Designing a minibinder against a PglD N-terminal domain-containing protein

The site on this target, a PglD N-terminal domain-containing protein from Eubacterium, posed a problem of mixed chemistry. It was made almost entirely of loops, where nonpolar side chains lay among charged groups and exposed backbone. A binder had to cover the greasy parts without stripping water from polar groups and leaving them unpaired.

The target sequence: MPEKKVMIIGASGHGKVIADIIHQSGDQVMGFLDDDPTKKEIHQIPVLGKIEDTQKYKDDFCFIIGIGDNQIRKKIAERNPALNYYTAIHPTAVIGEGVRIGKGTAVMAGTVINADANIGEHCIINTSAVIEHECVIGDYTHISPQACLCGNVYVGEECHVGAGATIINNQMIVKNTVIGAGCVVVTDLLESGIYMGMPASKSKYKKDIKEK

The starting design, a 94-residue helical minibinder: SDDDLDSLSPKERRVKLFETLNIIVDAKERTEDYIENSDDPELRKASKAFLKKLNAVDSGNLEKAVAAAREVYRKFGVPLDAGEQGFKDWLRNN

This is the structural model for those sequences.
Amino acid sequence: MPEKKVMIIGASGHGKVIADIIHQSGDQVMGFLDDDPTKKEIHQIPVLGKIEDTQKYKDDFCFIIGIGDNQIRKKIAERNPALNYYTAIHPTAVIGEGVRIGKGTAVMAGTVINADANIGEHCIINTSAVIEHECVIGDYTHISPQACLCGNVYVGEECHVGAGATIINNQMIVKNTVIGAGCVVVTDLLESGIYMGMPASKSKYKKDIKEK
Amino acid sequence: SDDDLDSLSPKERRVKLFETLNIIVDAKERTEDYIENSDDPELRKASKAFLKKLNAVDSGNLEKAVAAAREVYRKFGVPLDAGEQGFKDWLRNN
Repeated sequence: MPEKKVMIIGASGHGKVIADIIHQSGDQVMGFLDDDPTKKEIHQIPVLGKIEDTQKYKDDFCFIIGIGDNQIRKKIAERNPALNYYTAIHPTAVIGEGVRIGKGTAVMAGTVINADANIGEHCIINTSAVIEHECVIGDYTHISPQACLCGNVYVGEECHVGAGATIINNQMIVKNTVIGAGCVVVTDLLESGIYMGMPASKSKYKKDIKEK
Repeated sequence: SDDDLDSLSPKERRVKLFETLNIIVDAKERTEDYIENSDDPELRKASKAFLKKLNAVDSGNLEKAVAAAREVYRKFGVPLDAGEQGFKDWLRNN
């Protein structure tokens, strides 16, 4: 397989982790793009320009958006639909038979994605997450470290499943939902919002609280 | 329903219901935006009435929640998957 040349949009902590995945996959990180002019390099990989500079490189390289915020990642992807997006899969990830993983998605070290799971575009499947068989994950969703989705779980677009959270089998999580760290979801979550606790219950916080 | 859910396999039915639920969520969010941000008092009034009906839907059961929400859409004469402008135009004209 020819070595892929990849540009990372976002010189961030998340972007740094993606660069490591690309390197360990035997591909080449060409550089970062970031709007912060004070950012020069990460681990000797240069910041080559601003995010708008994707247009200069679009025919030469693959791209992945190294930005953790789901809404920002979505906006960048929608503004740049013609880019050739790279799917980053850490070599230690265990990927079952029949799994599909959308373009631009990052799958981190130590993850397990079991048979027939369907992962959308521009998702983050973070360190040591478990996605059991036949799960469906919508585009731009972040499954945080050590989250566990049991079999046949459906998570909508632009969701954030918090670190160490558990969703029992056959549950559905509607789009634009945040599940707090360590939360245990035992019912369908059919209203967008922020859920916390064991068992998960809807928080009285408004959707825009994540600005903090 | 428009898609005859009873003719689908259990898995296909779940997928269709989930897809429909997410469309309803998008429509609810657009309606809330019209209430908060529109300069048009008729659009705001219609949006508030529509949202009140949607919020009265019991969300404790997926199939019932989707069915009830689709009935609200049917009663208001708004296609469930109308684009943002089509939905906005409908609210203004009704």

All structures and outcomes here were computed, and no experiment backed them.

The binder lay against the site mainly through helix 1. Its F18 rested on target Y154, G156, M172, I173 and V174, flanked by V15 on target Y154, L21 on target V174 and L190, and V25 on target V174 and K175. Binder R14 and N22 hydrogen-bonded to the target backbone at N170 and K175, respectively, while D26 formed a salt bridge with target K175 and E29 a hydrogen bond with target N176. Below, every residue numbered above 100 is the target's and the rest are the binder's. Each variant was built on and compared with the best design so far, the template.

1. Following K11R, E29N and S59R, predicted affinity stayed about level with the template's. R11 gained a hydrogen bond to the backbone of target E134, the shorter N29 lost the one to N176, and R59 only grazed L190. Gain and loss may have cancelled, and the edits were not kept.

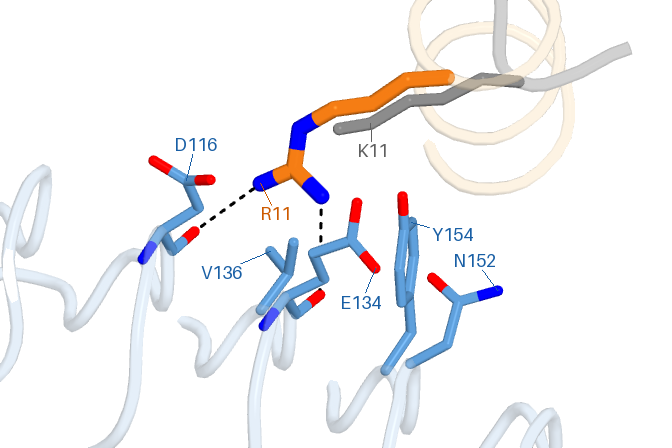
Binder edit K11R near target E134, N152 and Y154, with the old side chain gray, the new one orange and target residues blue. These views use one predicted model apiece and draw its polar contacts as dashes; the discussion ignores those that don't recur across predictions.

2. The K11R, R14E, V25M variant was dropped, being predicted to bind far worse. It could not be placed reliably on the target. R14 had bonded to the N170 backbone and leaned on M172, and a glutamate side chain cannot donate such a bond, though a longer residue at 25 may also have hurt.

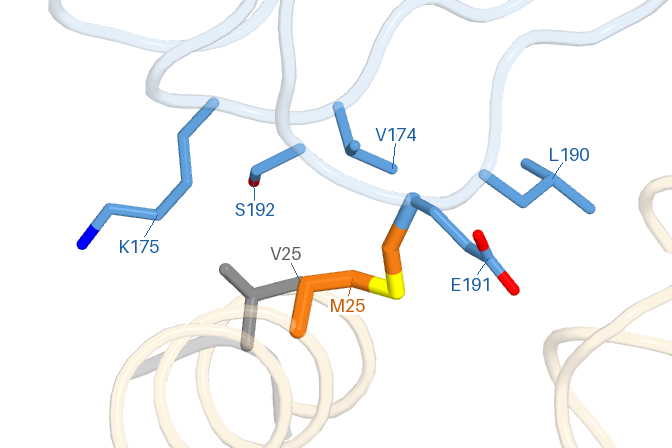
Binder edit V25M beside target V174, K175 and L190.

3. With D26M, A27G and S47A, the modelled binder held the target far less firmly, and its position became uncertain. Methionine removed the charge that had paired with target K175. Neither A27 nor S47 had made a lasting contact, but glycine could have loosened helix 1, so the salt bridge was not the only suspect.

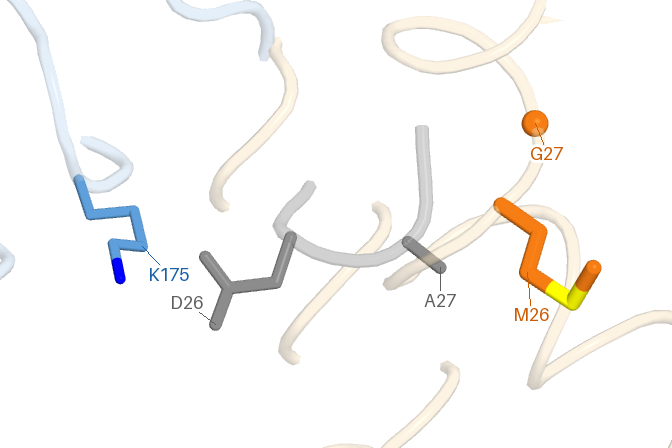
Binder edits D26M and A27G with target K175, the variant laid onto the earlier design's pose.

4. Computed affinity decreased after N22E, I24V and N37E. E22 still bonded to the K175 backbone and also touched V174, while positions 24 and 37 stayed off the target. Elsewhere F18 reached L190, but V15 lost Y154 and L21 lost V174, suggesting a less favorable seating of the helix. The template stood.

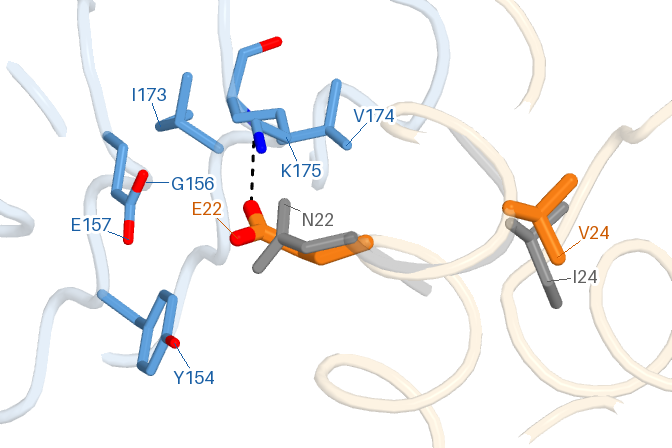
Binder edits N22E and I24V with target E157, V174 and K175.

5. The R14S, L21Y, N22E variant was discarded, with far worse predicted binding and no dependable bound structure. Serine was probably too short to reach target N170, and tyrosine may have crowded the spot on V174 and L190 that leucine had filled. Their effects could not be separated from that of N22E.

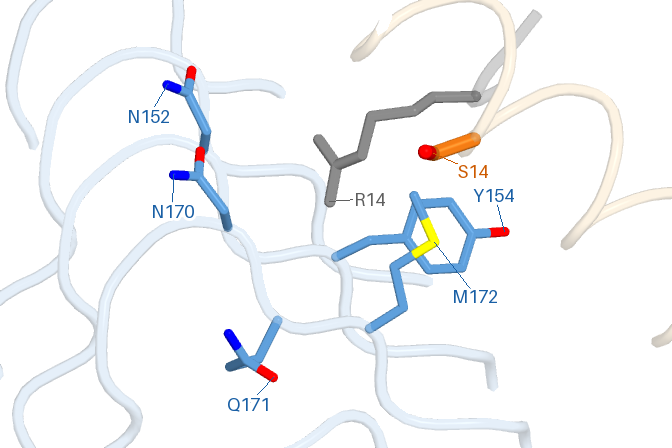
Binder edit R14S near target N170, Q171 and M172.

6. With V25D and E29N, the binder was expected to hold the target far less firmly, and no convincing complex emerged. E29N had been tolerated in variant 1, albeit in other company, so suspicion fell on V25D. A carboxylate against target V174 would be costly to desolvate, even with K175 nearby.

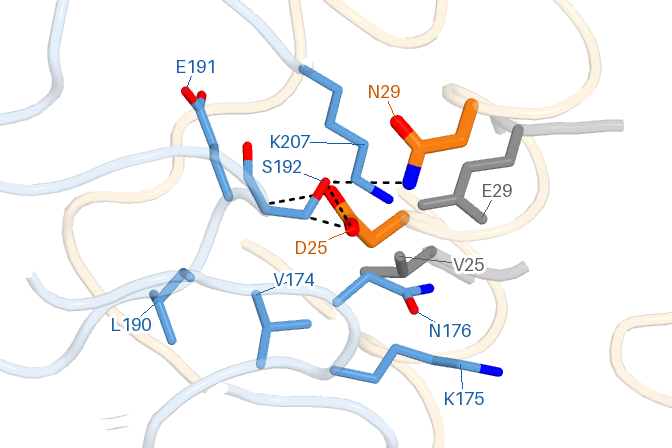
Binder edits V25D and E29N facing target V174, K175 and N176.

7. Predicted affinity increased following V25I, A46K and V78L, and this variant became the template. I25 lay on target V174 and K175 as valine had, and its extra carbon plausibly filled the space better. K46 and L78 made no persistent target contact, although they could have helped through the binder's fold.

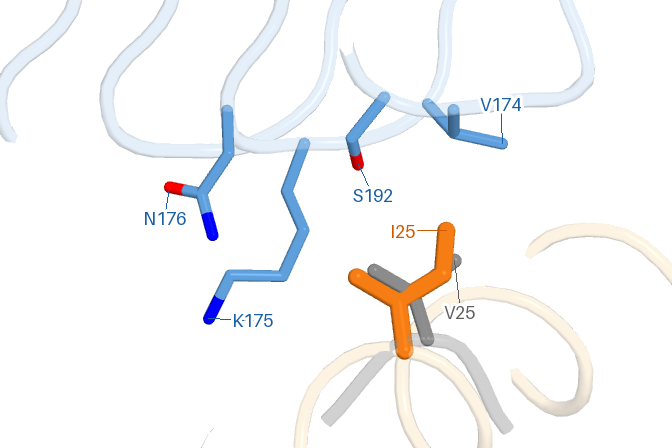
Binder edit V25I against target V174 and K175.

8. The V15L, N61S variant was dropped because it bound worse in the prediction. L15 still met target Y154, and position 61 still only brushed L190. R14, however, gave up a salt bridge to D188 present in the template and made new contacts with N152, Y154 and N170. Leucine's different shape may have shifted its neighbor.

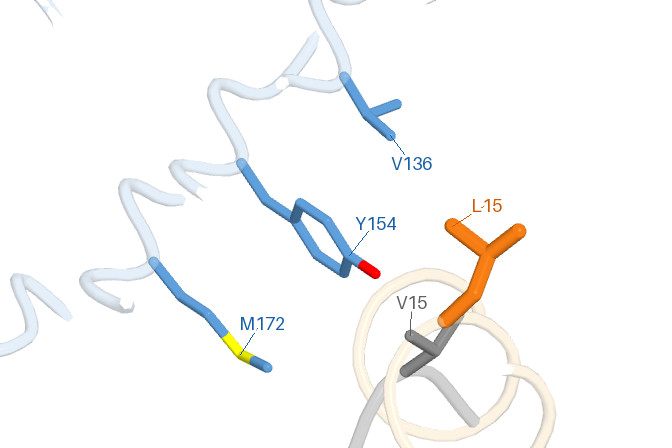
Binder edit V15L near target V136, Y154 and M172.

9. With F18M and I25S, the computed hold on the target was far weaker. M18 kept Y154 and M172 but lost I173 and V174, and S25 traded the packing on V174 and K175 for a hydrogen bond to S192. N22 also gained a bond to Y154, yet these polar additions apparently could not repay the lost nonpolar burial.

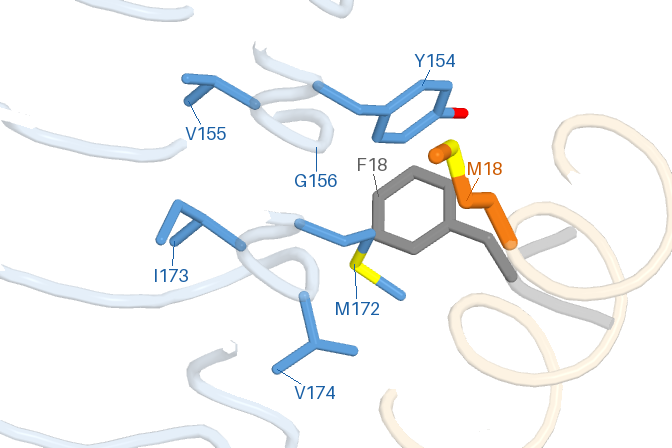
Binder edit F18M among target Y154, M172, I173 and V174.

10. Modelled affinity fell steeply after I25F and E29T, leaving no trustworthy binding geometry. A rigid ring may have been too bulky where isoleucine had fitted against target V174 and K175, and threonine probably lacked glutamate's reach to N176.

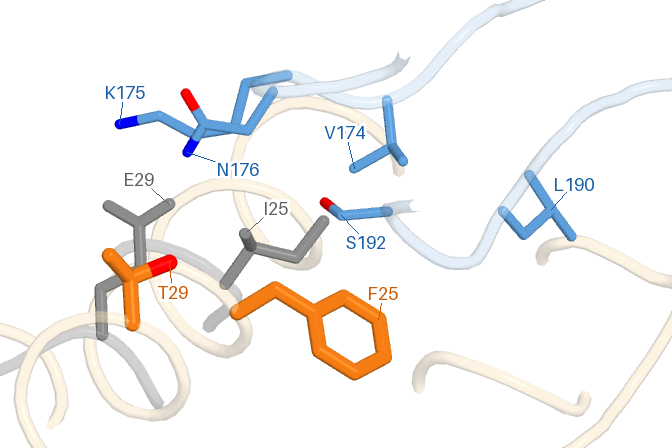
Binder edits I25F and E29T near target V174, K175 and N176.

11. The N22Q, N61F variant was set aside as a far worse binder by prediction, its placement unresolved. Glutamine lengthened the side chain that had bonded to the K175 backbone, and phenylalanine added bulk where N61 had just skimmed L190. Either could have disturbed the fit.

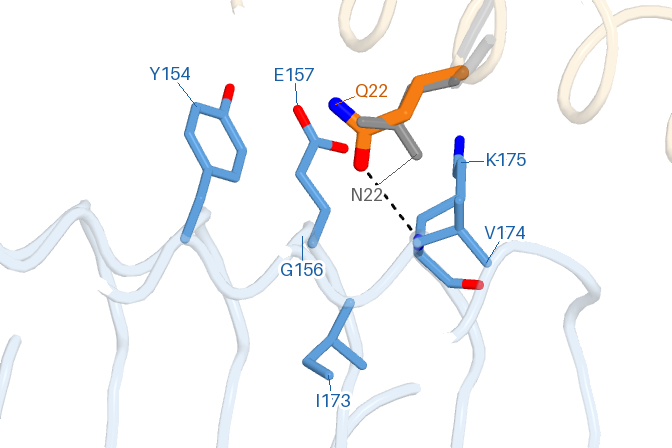
Binder edit N22Q near target E157, V174 and K175.

12. With K11R, F18M and N22F, the binder was predicted to grip far less firmly, and it found no well-defined seat. In the template, K11 had paired with target E134, which arginine might also do. The likelier costs were losing the broad ring at 18 and giving position 22 a side chain unable to hydrogen-bond to K175.

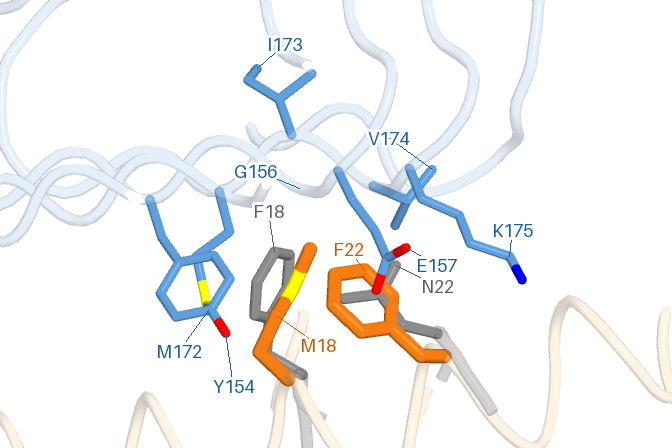
Binder edits F18M and N22F with target Y154, M172, V174 and K175.

13. Expected affinity declined following V15K, N22E and S59N. K15 left target Y154 and only glanced off M172, whereas E22 kept the K175 backbone bond, N59 stayed on L190, and F18 also reached that leucine. Uncovering Y154 was a plausible cause, though the new charge at 22 may have contributed.

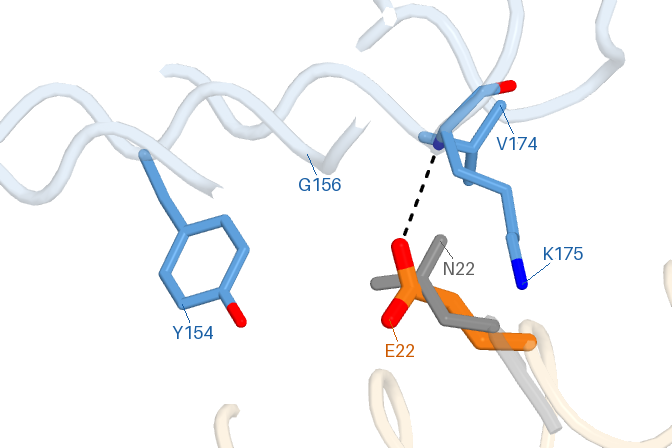
Binder edit N22E beside target G156, V174 and K175.

14. The V15I, K75F variant was a keeper, predicted to bind far better, and became the template. I15 stayed on target Y154, adding bulk while retaining valine's beta branch, and F75 made no regular target contact. F18 gained G156 and binder K88 formed a salt bridge with E157, while K11 lost E134 and L62 lost L190. These exchanges did not clearly explain so large a gain, and neither edit was tested alone.

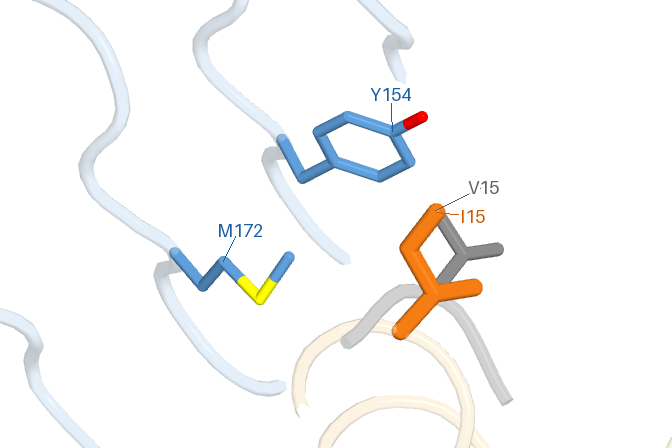
Binder edit V15I beside target Y154 and M172.

15. With K11H and N22Q, the modelled binder held on far less firmly. H11 stayed at the fringe, near target N152 and Y154, and Q22 preserved both the backbone bond and the packing at K175. The contacts left the loss unexplained, although N22Q had also been part of the steep drop in variant 11.

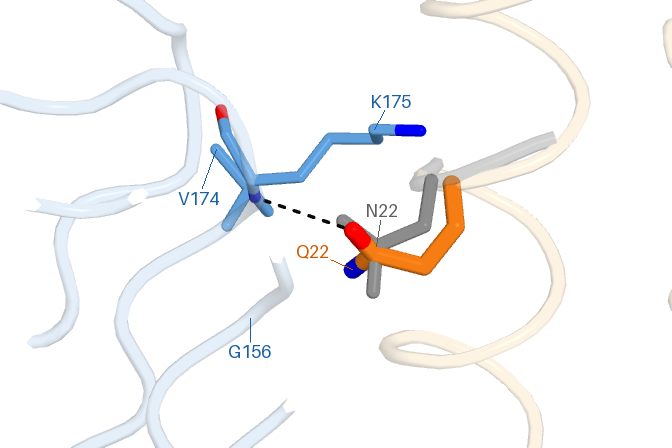
Binder edit N22Q with target G156, V174 and K175.

16. Predicted affinity decreased sharply after L21E, D26E and S59T. E21 lost target L190 and almost all contact with V174. E26 kept the K175 salt bridge but came close to the similarly charged E157. Lost burial and repulsion probably outweighed the new packing of T59 on L190 and N22 on V174.

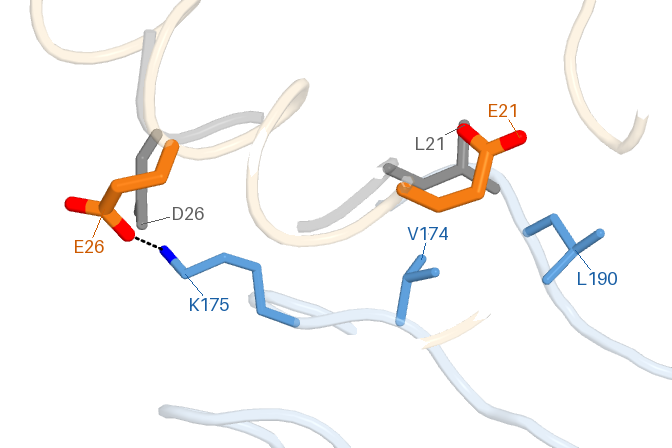
Binder edits D26E and L21E near target V174, K175 and L190.

The best design overall was variant 14, which carried V15I, V25I, A46K, K75F and V78L. Its interface was modelled with confidence, and it was predicted to bind far better than the start.

Its sequence: SDDDLDSLSPKERRIKLFETLNIIIDAKERTEDYIENSDDPELRKKSKAFLKKLNAVDSGNLEKAVAAAREVYRFFGLPLDAGEQGFKDWLRNN

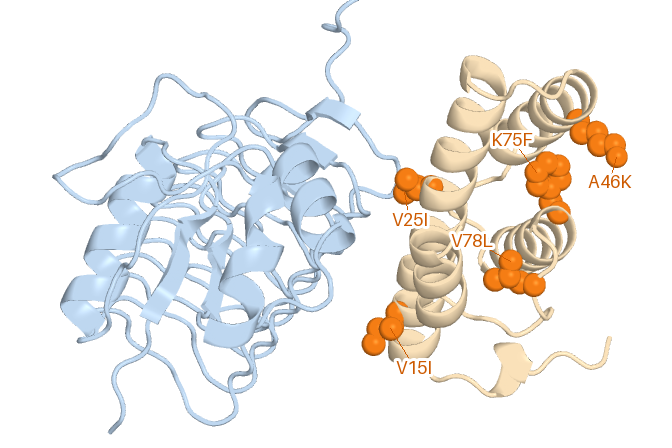
The whole final complex, with the target pale blue, the binder pale orange and side chains that differ from the start as orange spheres.

The predictions favored a nonpolar stripe along binder helix 1: isoleucine at 15 on target Y154, phenylalanine at 18 across Y154 to G156 and M172 to V174, leucine at 21 on V174 and L190, and isoleucine at 25 on V174 and K175. Around it they favored polar groups of suitable reach, with R14 meeting the N170 backbone and D188, N22 the K175 backbone, and D26 the charge of K175. Binder E29 and K88 added outer contacts with target N176 and E157, respectively, although binder E84 remained close to the like charge of E157.

Because edits always came in groups, the lessons for single positions were inferences. The predictions disfavored variants that put charged or small polar residues in the stripe, methionine at 18, leucine at 15, tyrosine at 21, or methionine or phenylalanine at 25. They also went against every variant that replaced R14, N22 or D26, even when the hydrogen bond or salt bridge survived. What they favored was modest, beta-branched growth at 15 and 25, with the central ring and the polar anchors left intact.